The target is a bacterial HEAT repeat domain-containing protein.

Target sequence: MAIDDLLKDKTKKTKEKTETISKWLLEGSLPTDELIVFAEKTTDSEKATCIEAVEYATKQNPKIADETLFLFAIEMLHQKAPRIKWESAKIIANIAYAFPEKLSIAVEKLLVNSGHTGTVVRWATAYALGEILKLNTNLNESLLPKLESLLEKETQNGVKKKYSDALKKSKVGST

Starting binder sequence: QKFPSSEEIRDAVEYAAERLKRYGIAVTPDNVVEALSEEFADELTLEELMRFTKEELEKARRR

In silico complex, binder last:
């Protein structure tokens, strides 16, 4: 497979591999379902690069995503590697607007990572929960007080900022 | 088994630092190691990864 050959190529840097895979996803030459099948069976390092490439691609064009990709990102939140966890949270943030019927499960799984020891994982979790809050769905009734509690408990400024930015925007919209 | 080259470590540290800056997260050794923990899991202990990360971040600061 071209993706396997690329990931095994020791002459290329991780950034170059990420950018190449993202380009293939954006052009449609690598379907997202083929990337998912590959990523499920690879090493954590290769899986993290694949998921980062999906994040980059969905950030540029969220329309390449389907519900299968959204559910895959939710599944990847429980992987051990911090980079897999935070890139998956960012994918969820990029495309959550398109999958309103899956937001409840996305929030449930994101909240599991809200207490993670890694700052970047907590940051991405706060970012994704904040983006879901900004969609102003009926989930906000329960989500809003949870984010307020998480903001209060958080010690890292970058993470606190993601929670506070989302809460500030939600409060303004409600008045 | 074999240690990654200094170029491999530098490239990985630089890329992790770029992402942290984009996120608005402090570029600290702990945050960079969080980003790299799976990358070198078979080659480096966490202590070695932290040491090399600190060295690369110090070099970057001096440039």
């Amino acid at each position: 497979m071209a993706i396997d050959d690329l990931l095994k190529d020791k002459t290329k840097k991780t950034k170059e591999k990420t950018e190449t895979i993202s380009k293939w996803l954006l052009e449609g030459s690598l379907p997202t379902d083929e990337l998912i099948v590959f990523a499920e069976k690879t090493t954590d390092s290769e899986k993290a690069t694949c998921i980062e490439a999906v994040e980059y691609a969905t950030k540029q064009n969220p329309k390449i995503a389907d519900e299968t990709l959204f559910l895959f990102a939710i599944e990847m939140l429980h992987q051990k590697a911090p980079r897999i966890k935070w890139e998956s949270a960012k994918i969820i943030a990029n495309i959550a607007y398109a999958f309103p019927e899956k937001l409840s499960i996305a929030v449930e799984k994101l909240l599991v990572n809200s207490g993670h020891t890694g700052t970047v994982v907590r940051w991405a979790t706060a970012y994704a929960l904040g983006e879901i809050l900004k969609l102003n769905t009926n989930l906000n009734e329960s989500l809003l007080p949870k984010l307020e509690s998480l903001l209060e408990k958080e010690t890292q400024n970058g993470v606190k900022k993601k929670y506070s930015d989302a809460l500030k925007k939600s409060k303004v919209g409600s008045t | 088994q074999k240690f990654p080259s200094s170029e491999e470590i530098r490239d990985a540290v630089e890329y992790a630092a770029e992402r942290l800056k984009r996120y608005g997260i402090a570029v600290t050794p702990d945050n960079v190691v969080e980003a790299l923990s799976e990358e070198f899991a078979d080659e480096l202990t966490l202590e070695e990864l932290m040491r090399f990360t600190k060295e690369e971040l110090e070099k970057a600061r001096r440039r």

All structures and binding effects here are computed estimates, untested by experiment.

Is there any binding benefit from leucine in place of the binder's Glu18, with lysine in place of Leu20?

Prediction: None. The pair is a major liability, leaving no reliable bound structure. In the starting design, both positions lie in the first helix, where Glu18 forms a salt bridge with target Lys15 and Leu20 rests against target Val120. The mutations remove a charge pair and bring a charge to a nonpolar contact, and either could contribute.

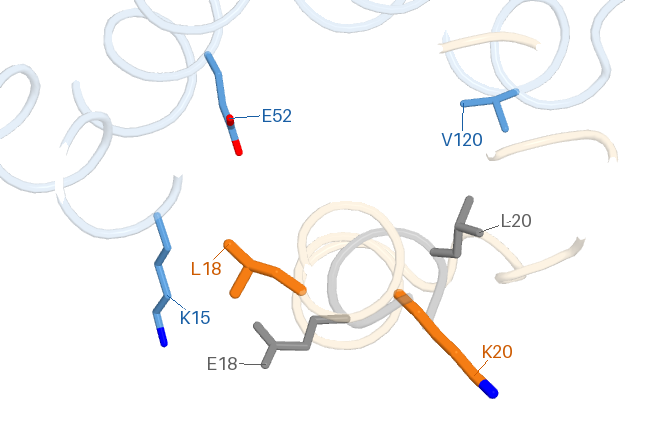
Leucine at 18 and lysine at 20 are shown with target Lys15, Glu52 and Val120, with old side chains gray, new ones orange and target residues blue. In every panel, a dashed line is a polar contact in that particular model; some don't hold up in repeat predictions, and the text doesn't count them.

How would you characterise the impact on the bound state of histidine in place of Tyr15, with valine in place of Ile25?

Prediction: The bound state is destabilised. Tyr15, in the first helix, lies against target Thr14, Lys15 and Glu52 and hydrogen-bonds to Glu52, whereas histidine only grazes Lys15. In the binder's loop, valine keeps Ile25's contact with target Trp123 but loses Val120. Binder Glu38 also loses its salt bridge to target Arg83. Both smaller side chains plausibly lack reach.

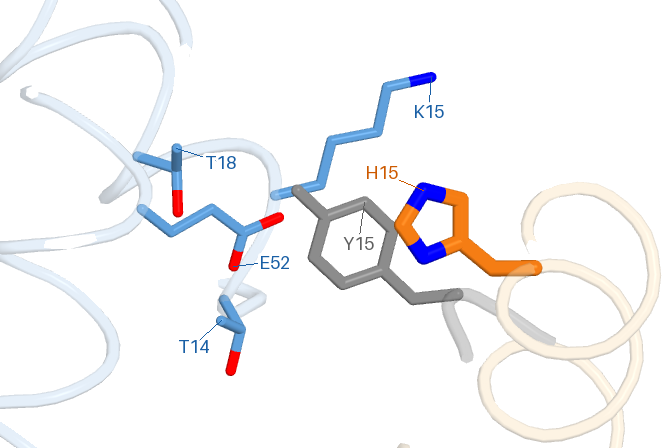
Histidine at 15 is shown with target Thr14, Lys15, Thr18 and Glu52.

Is binding better with threonine in place of Asp11, or not?

Prediction: Not. It's worse. Threonine still touches target Lys13 from the first helix but, being neutral, cannot keep aspartate's salt bridge. Binder Tyr15 and Arg19 also stop nestling against target Glu52, so the charge pair may help seat this helix.

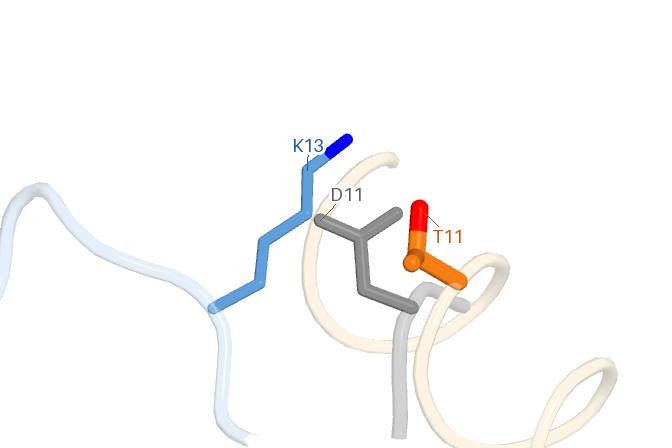
Threonine at 11 is shown with target Lys13.

Is glutamate in place of Leu20, with histidine in place of Asn31, an upgrade?

Prediction: No, a steep downgrade, with no dependable binding arrangement. Asn31, in the second helix, only brushes target Thr119 and Val120. Both charges have now fared badly at position 20, suggesting that target Val120 prefers a hydrophobic neighbour, though each came with another mutation.

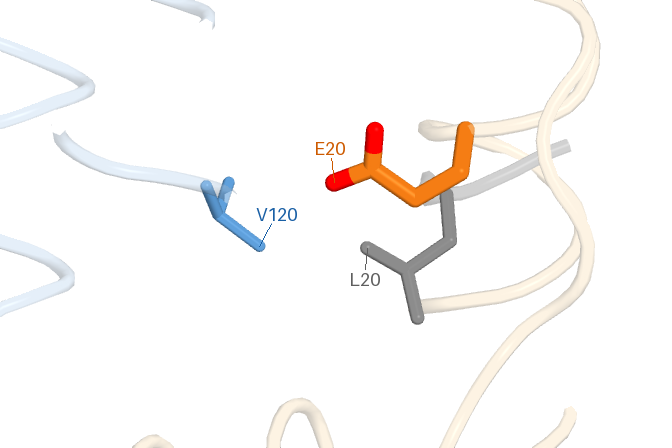
Glutamate at 20, overlaid on the starting design's pose, is shown with target Val120.

Is glutamate in place of Ala35 a gain-of-affinity substitution?

Prediction: No, it sharply reduces affinity. Alanine sits in the second helix against target Trp86. Glutamate keeps that contact and reaches target Val120, but binder Glu34 loses Trp86, and binder Arg19 loses its packing with target Glu52 and its salt bridge to Glu87. A larger, charged group probably crowds this hydrophobic spot.

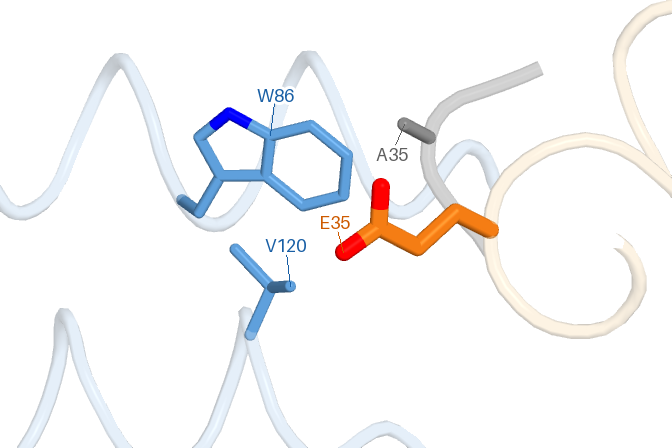
Glutamate at 35 is shown with target Trp86 and Val120.

Does methionine in place of Glu38 bring any binding benefit?

Prediction: None. It's a liability. From the second helix, Glu38 contacts target Asp44, Ser45, Ala48 and Ala81 and pairs with Arg83. Methionine retains only Asp44 and Ala81. Binder Ser37 gains contact with target Pro82, but binder Tyr23 and Glu34 lose target Val120 and Trp86, respectively. The missing negative charge is a likely cause.

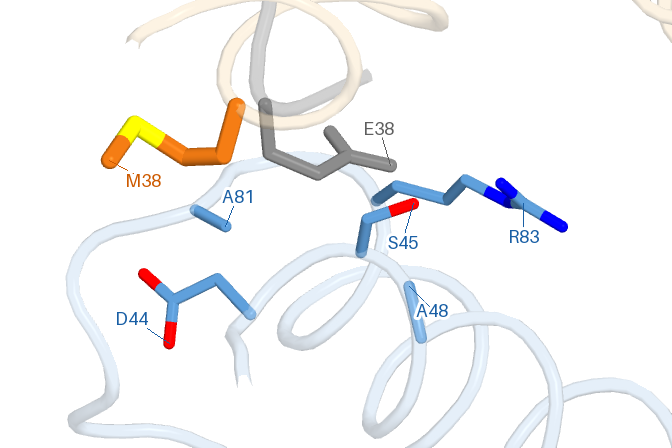
Methionine at 38 is shown with target Asp44, Ser45, Ala48, Ala81 and Arg83.

What happens to the bound state with glutamate in place of Asp11 and leucine in place of Glu38?

Prediction: It is destabilised. Glu11 preserves the salt bridge to target Lys13 but not the packing. Leu38 touches target Asp44, Ser45 and Ala81 but cannot pair with Arg83. Binder Ser37 gains a hydrogen bond to Arg83's backbone and binder Arg19 meets target Trp86, while binder Tyr15, Tyr23 and Glu34 each shed contact. The result fits a preference for an acid at 38, although position 11 may share the cost.

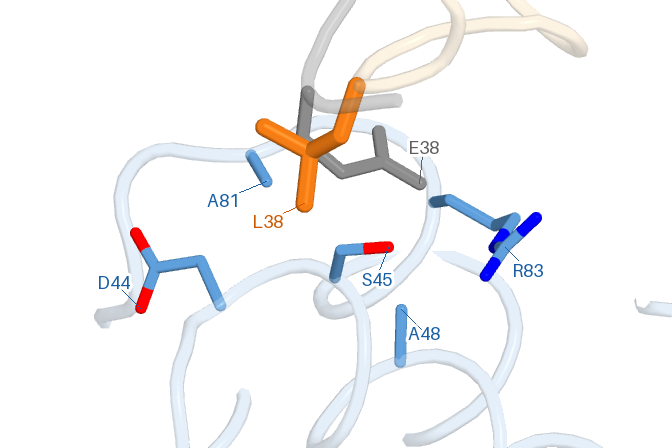
Leucine at 38 is shown with target Asp44, Ser45, Ala48, Ala81 and Arg83.

Is binding better after putting aspartate in place of Glu18, or not?

Prediction: Not better; about unchanged. The shorter acid loses the salt bridge to target Lys15 and finds no lasting partner. That bridge seems dispensable, which casts more suspicion on lysine at 20 in the earlier pair, without clearing leucine at 18. The starting design remains the current lead.

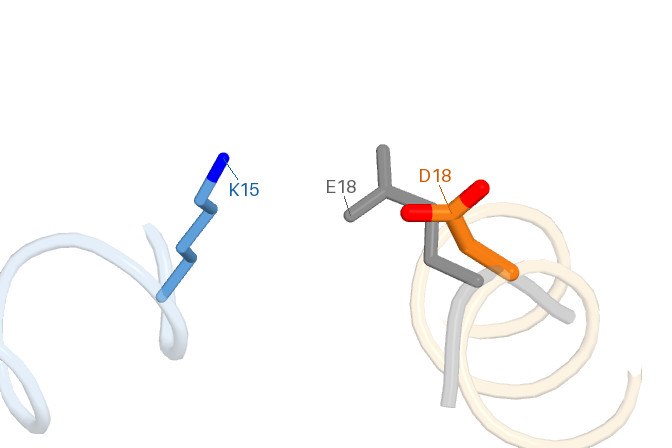
Aspartate at 18 is shown with target Lys15.

Is aspartate in place of Tyr15, with tyrosine in place of Glu34, an upgrade?

Prediction: No, a severe downgrade, and no credible complex emerges. Glu34, in the second helix, fits against target Pro82, Trp86, Gly118 and Val120 while hydrogen-bonding to the backbone of Thr119, Val120 and Val121. Such a row of backbone NH groups suits a carboxylate, which tyrosine lacks. Meanwhile, aspartate at 15 removes an aromatic ring and may repel target Glu52.

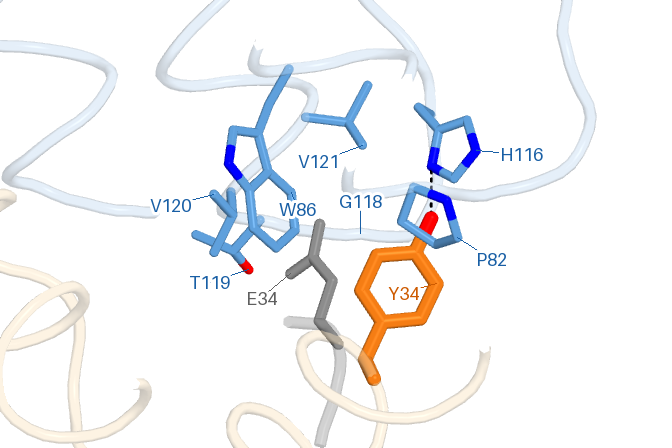
Tyrosine at 34 is shown with target Pro82, Trp86, His116 and Gly118 through Val121.

Does affinity rise with alanine in place of Glu34 and lysine in place of Glu39?

Prediction: No, it falls steeply. Alanine loses the backbone hydrogen bonds and only skims target Pro82 and Trp86. Further along the second helix, Glu39 hydrogen-bonds to target Thr14 and pairs with Arg83, whereas lysine merely brushes Thr14 and Ser45. Binder Arg22 picks up target Tyr56, but binder Tyr23 loses Val120. Either missing acid could matter.

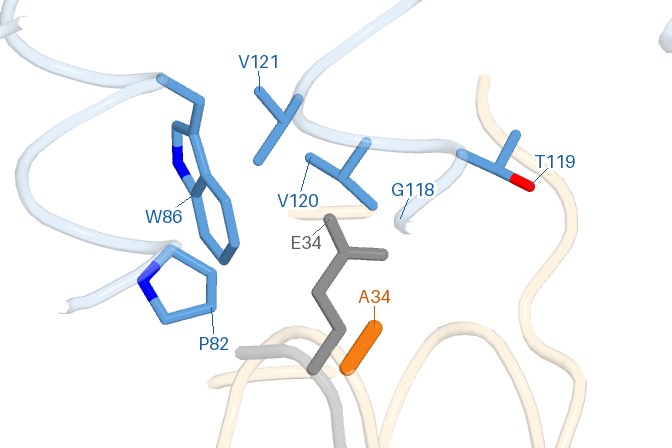
Alanine at 34 is shown with target Pro82, Trp86 and Gly118 through Val121.

Is there any binding benefit from aspartate in place of Glu38?

Prediction: Yes, a benefit. Unlike methionine and leucine, aspartate keeps the salt bridge to target Arg83. It also stays against Asp44, Ser45 and Ala81, though it leaves Ala48, and binder Arg19 loses its bridge to target Glu87. The contacts alone don't explain the gain, but a shorter acid may hold the charge pair with less flexibility to give up. This design becomes the current lead.

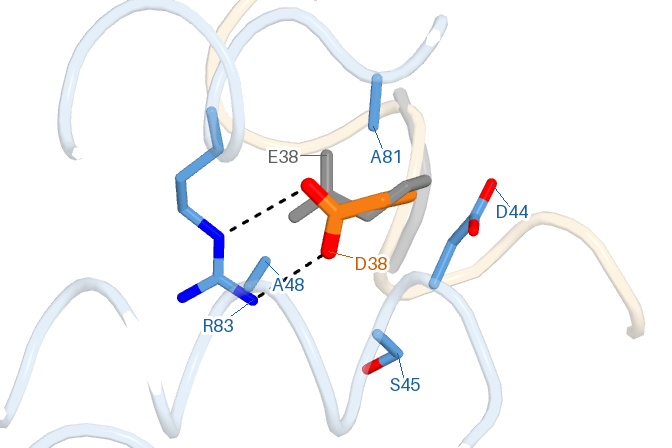
Aspartate at 38 is shown with target Asp44, Ser45, Ala48, Ala81 and Arg83.

How would you characterise the bound state with aspartate in place of Glu34?

Prediction: It is greatly destabilised. Aspartate loses the backbone hydrogen bonds and makes only glancing contact with target Trp86, Thr117, Gly118 and Thr119. Binder Tyr15, Ala35 and Asp38 lose some packing too. Binder Asn31 gains a hydrogen bond to target Thr119, and binder Arg19 engages target Trp86 and Glu87, without making up the difference. Since the charge is unchanged, glutamate's length appears essential here.

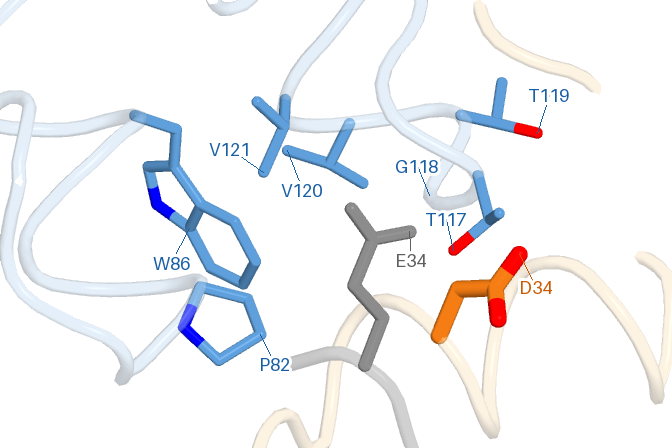
Aspartate at 34 is shown with target Pro82, Trp86 and Thr117 through Val121.

Is binding better with arginine in place of Tyr23 and glutamine in place of Glu39, or not?

Prediction: Not. It's far worse, and no convincing bound structure remains. Tyr23, in the first helix, lies against target Lys90, Val120 and Trp123, hydrogen-bonds to Lys90 and makes a backbone-mediated hydrogen bond with Trp123. Arginine removes the ring and may repel Lys90. Glutamine could in principle keep Glu39's hydrogen bond to target Thr14, so position 23 is the likelier cause, though it is not changed alone.

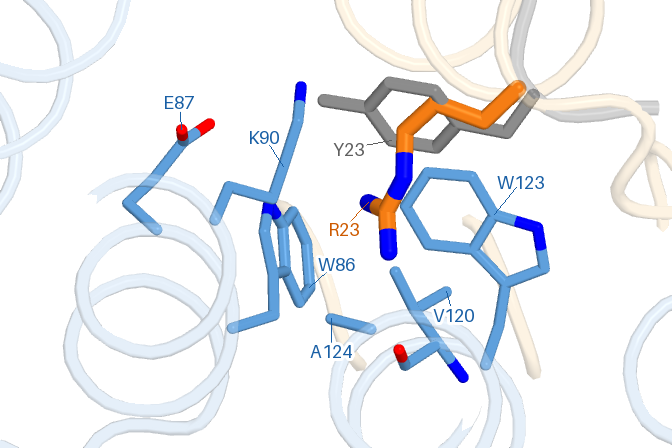
Arginine at 23, overlaid on the current lead's pose, is shown with target Trp86, Glu87, Lys90, Val120, Trp123 and Ala124.

Is serine in place of both Glu34 and Asp38 an upgrade?

Prediction: No, a large downgrade. Ser34 loses the backbone hydrogen bonds and only grazes target Pro82 and Gly118, while Ser38 keeps just Ala81. Binder Glu39 switches from target Thr14 to a salt bridge with Arg83, and binder Ile25 gains target Thr119. These shifts apparently cannot replace what the acids provide.

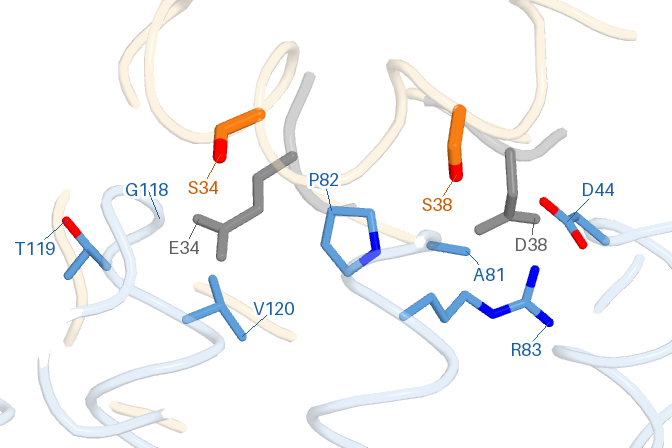
Serines at 34 and 38 are shown with target Asp44, Ala81, Pro82, Arg83 and Gly118 through Val120.

Does affinity rise with lysine in place of Arg19 and glutamate in place of Ser37?

Prediction: Yes, affinity improves. Like arginine, Lys19 pairs with target Glu52 while sitting near the positive charge of target Arg83. In the second helix, Glu37 settles against target Pro82, which serine scarcely reaches. That added contact may help, but neither mutation is tested alone. Both join Asp38 in the current lead.

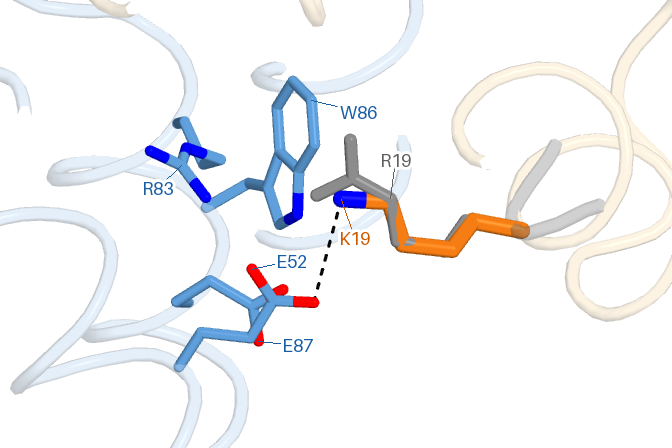
Lysine at 19 is shown with target Glu52, Arg83, Trp86 and Glu87.

Does arginine in place of Glu39 bring any binding benefit?

Prediction: No benefit, no real harm. Arginine keeps the hydrogen bond to target Thr14 despite the reversed charge. Binder Lys19 gains a salt bridge to target Glu87 and escapes its proximity to Arg83, and binder Leu20 gains contact with target Val120, all without a clear net effect. This tolerance suggests that the earlier pairs involving position 39 suffered mainly from their mutations at 34 and 23. Glu39 stays.

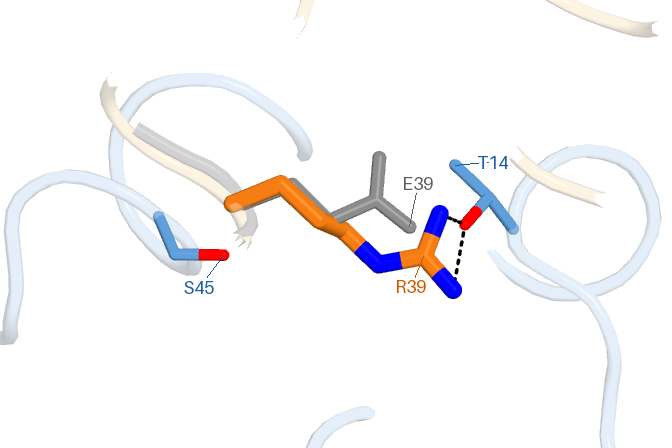
Arginine at 39 is shown with target Thr14 and Ser45.

The best design overall carries lysine in place of Arg19, glutamate in place of Ser37 and aspartate in place of Glu38. It is predicted to bind far better than the starting design, with a confidently modelled interface.

Final binder sequence: QKFPSSEEIRDAVEYAAEKLKRYGIAVTPDNVVEALEDEFADELTLEELMRFTKEELEKARRR

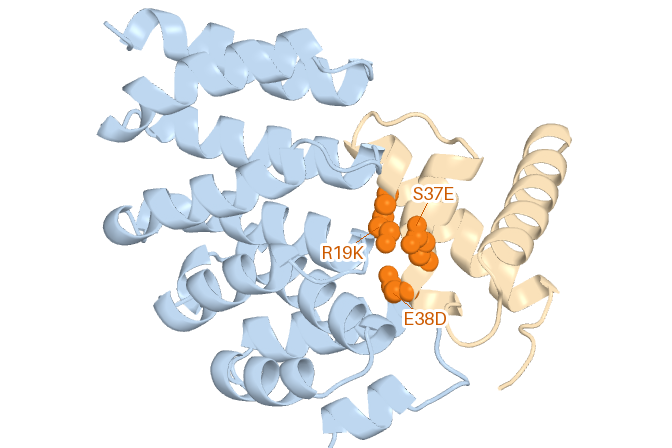
The whole final complex is shown with the target pale blue, the binder pale orange and the side chains that differ from the start as orange spheres.

Against this target, the predictions favor precisely sized acids on the binder's second helix. Position 34 needs glutamate to reach the backbone of target Thr119 through Val121, and even aspartate is very costly. Position 38 does best with aspartate, paired with target Arg83, and worse with hydrophobic side chains. Between them, small Ala35 suits target Trp86 far better than glutamate does. Glu37 against target Pro82 and Lys19 facing target Glu52 are favored as a pair.

Elsewhere on the binder, the predictions favor Asp11 beside target Lys13. With less certainty, because the evidence comes from paired mutations, they favor Tyr15 by target Lys15 and Glu52, and the nonpolar surfaces of Leu20, Tyr23 and Ile25 around target Val120 and Trp123. Positions 18 and 39 look more forgiving, accepting aspartate and arginine, respectively. Avoid adding charge at 20, 23 or 35, shrinking 15 or 25, and removing the acids at 11, 34 or 38.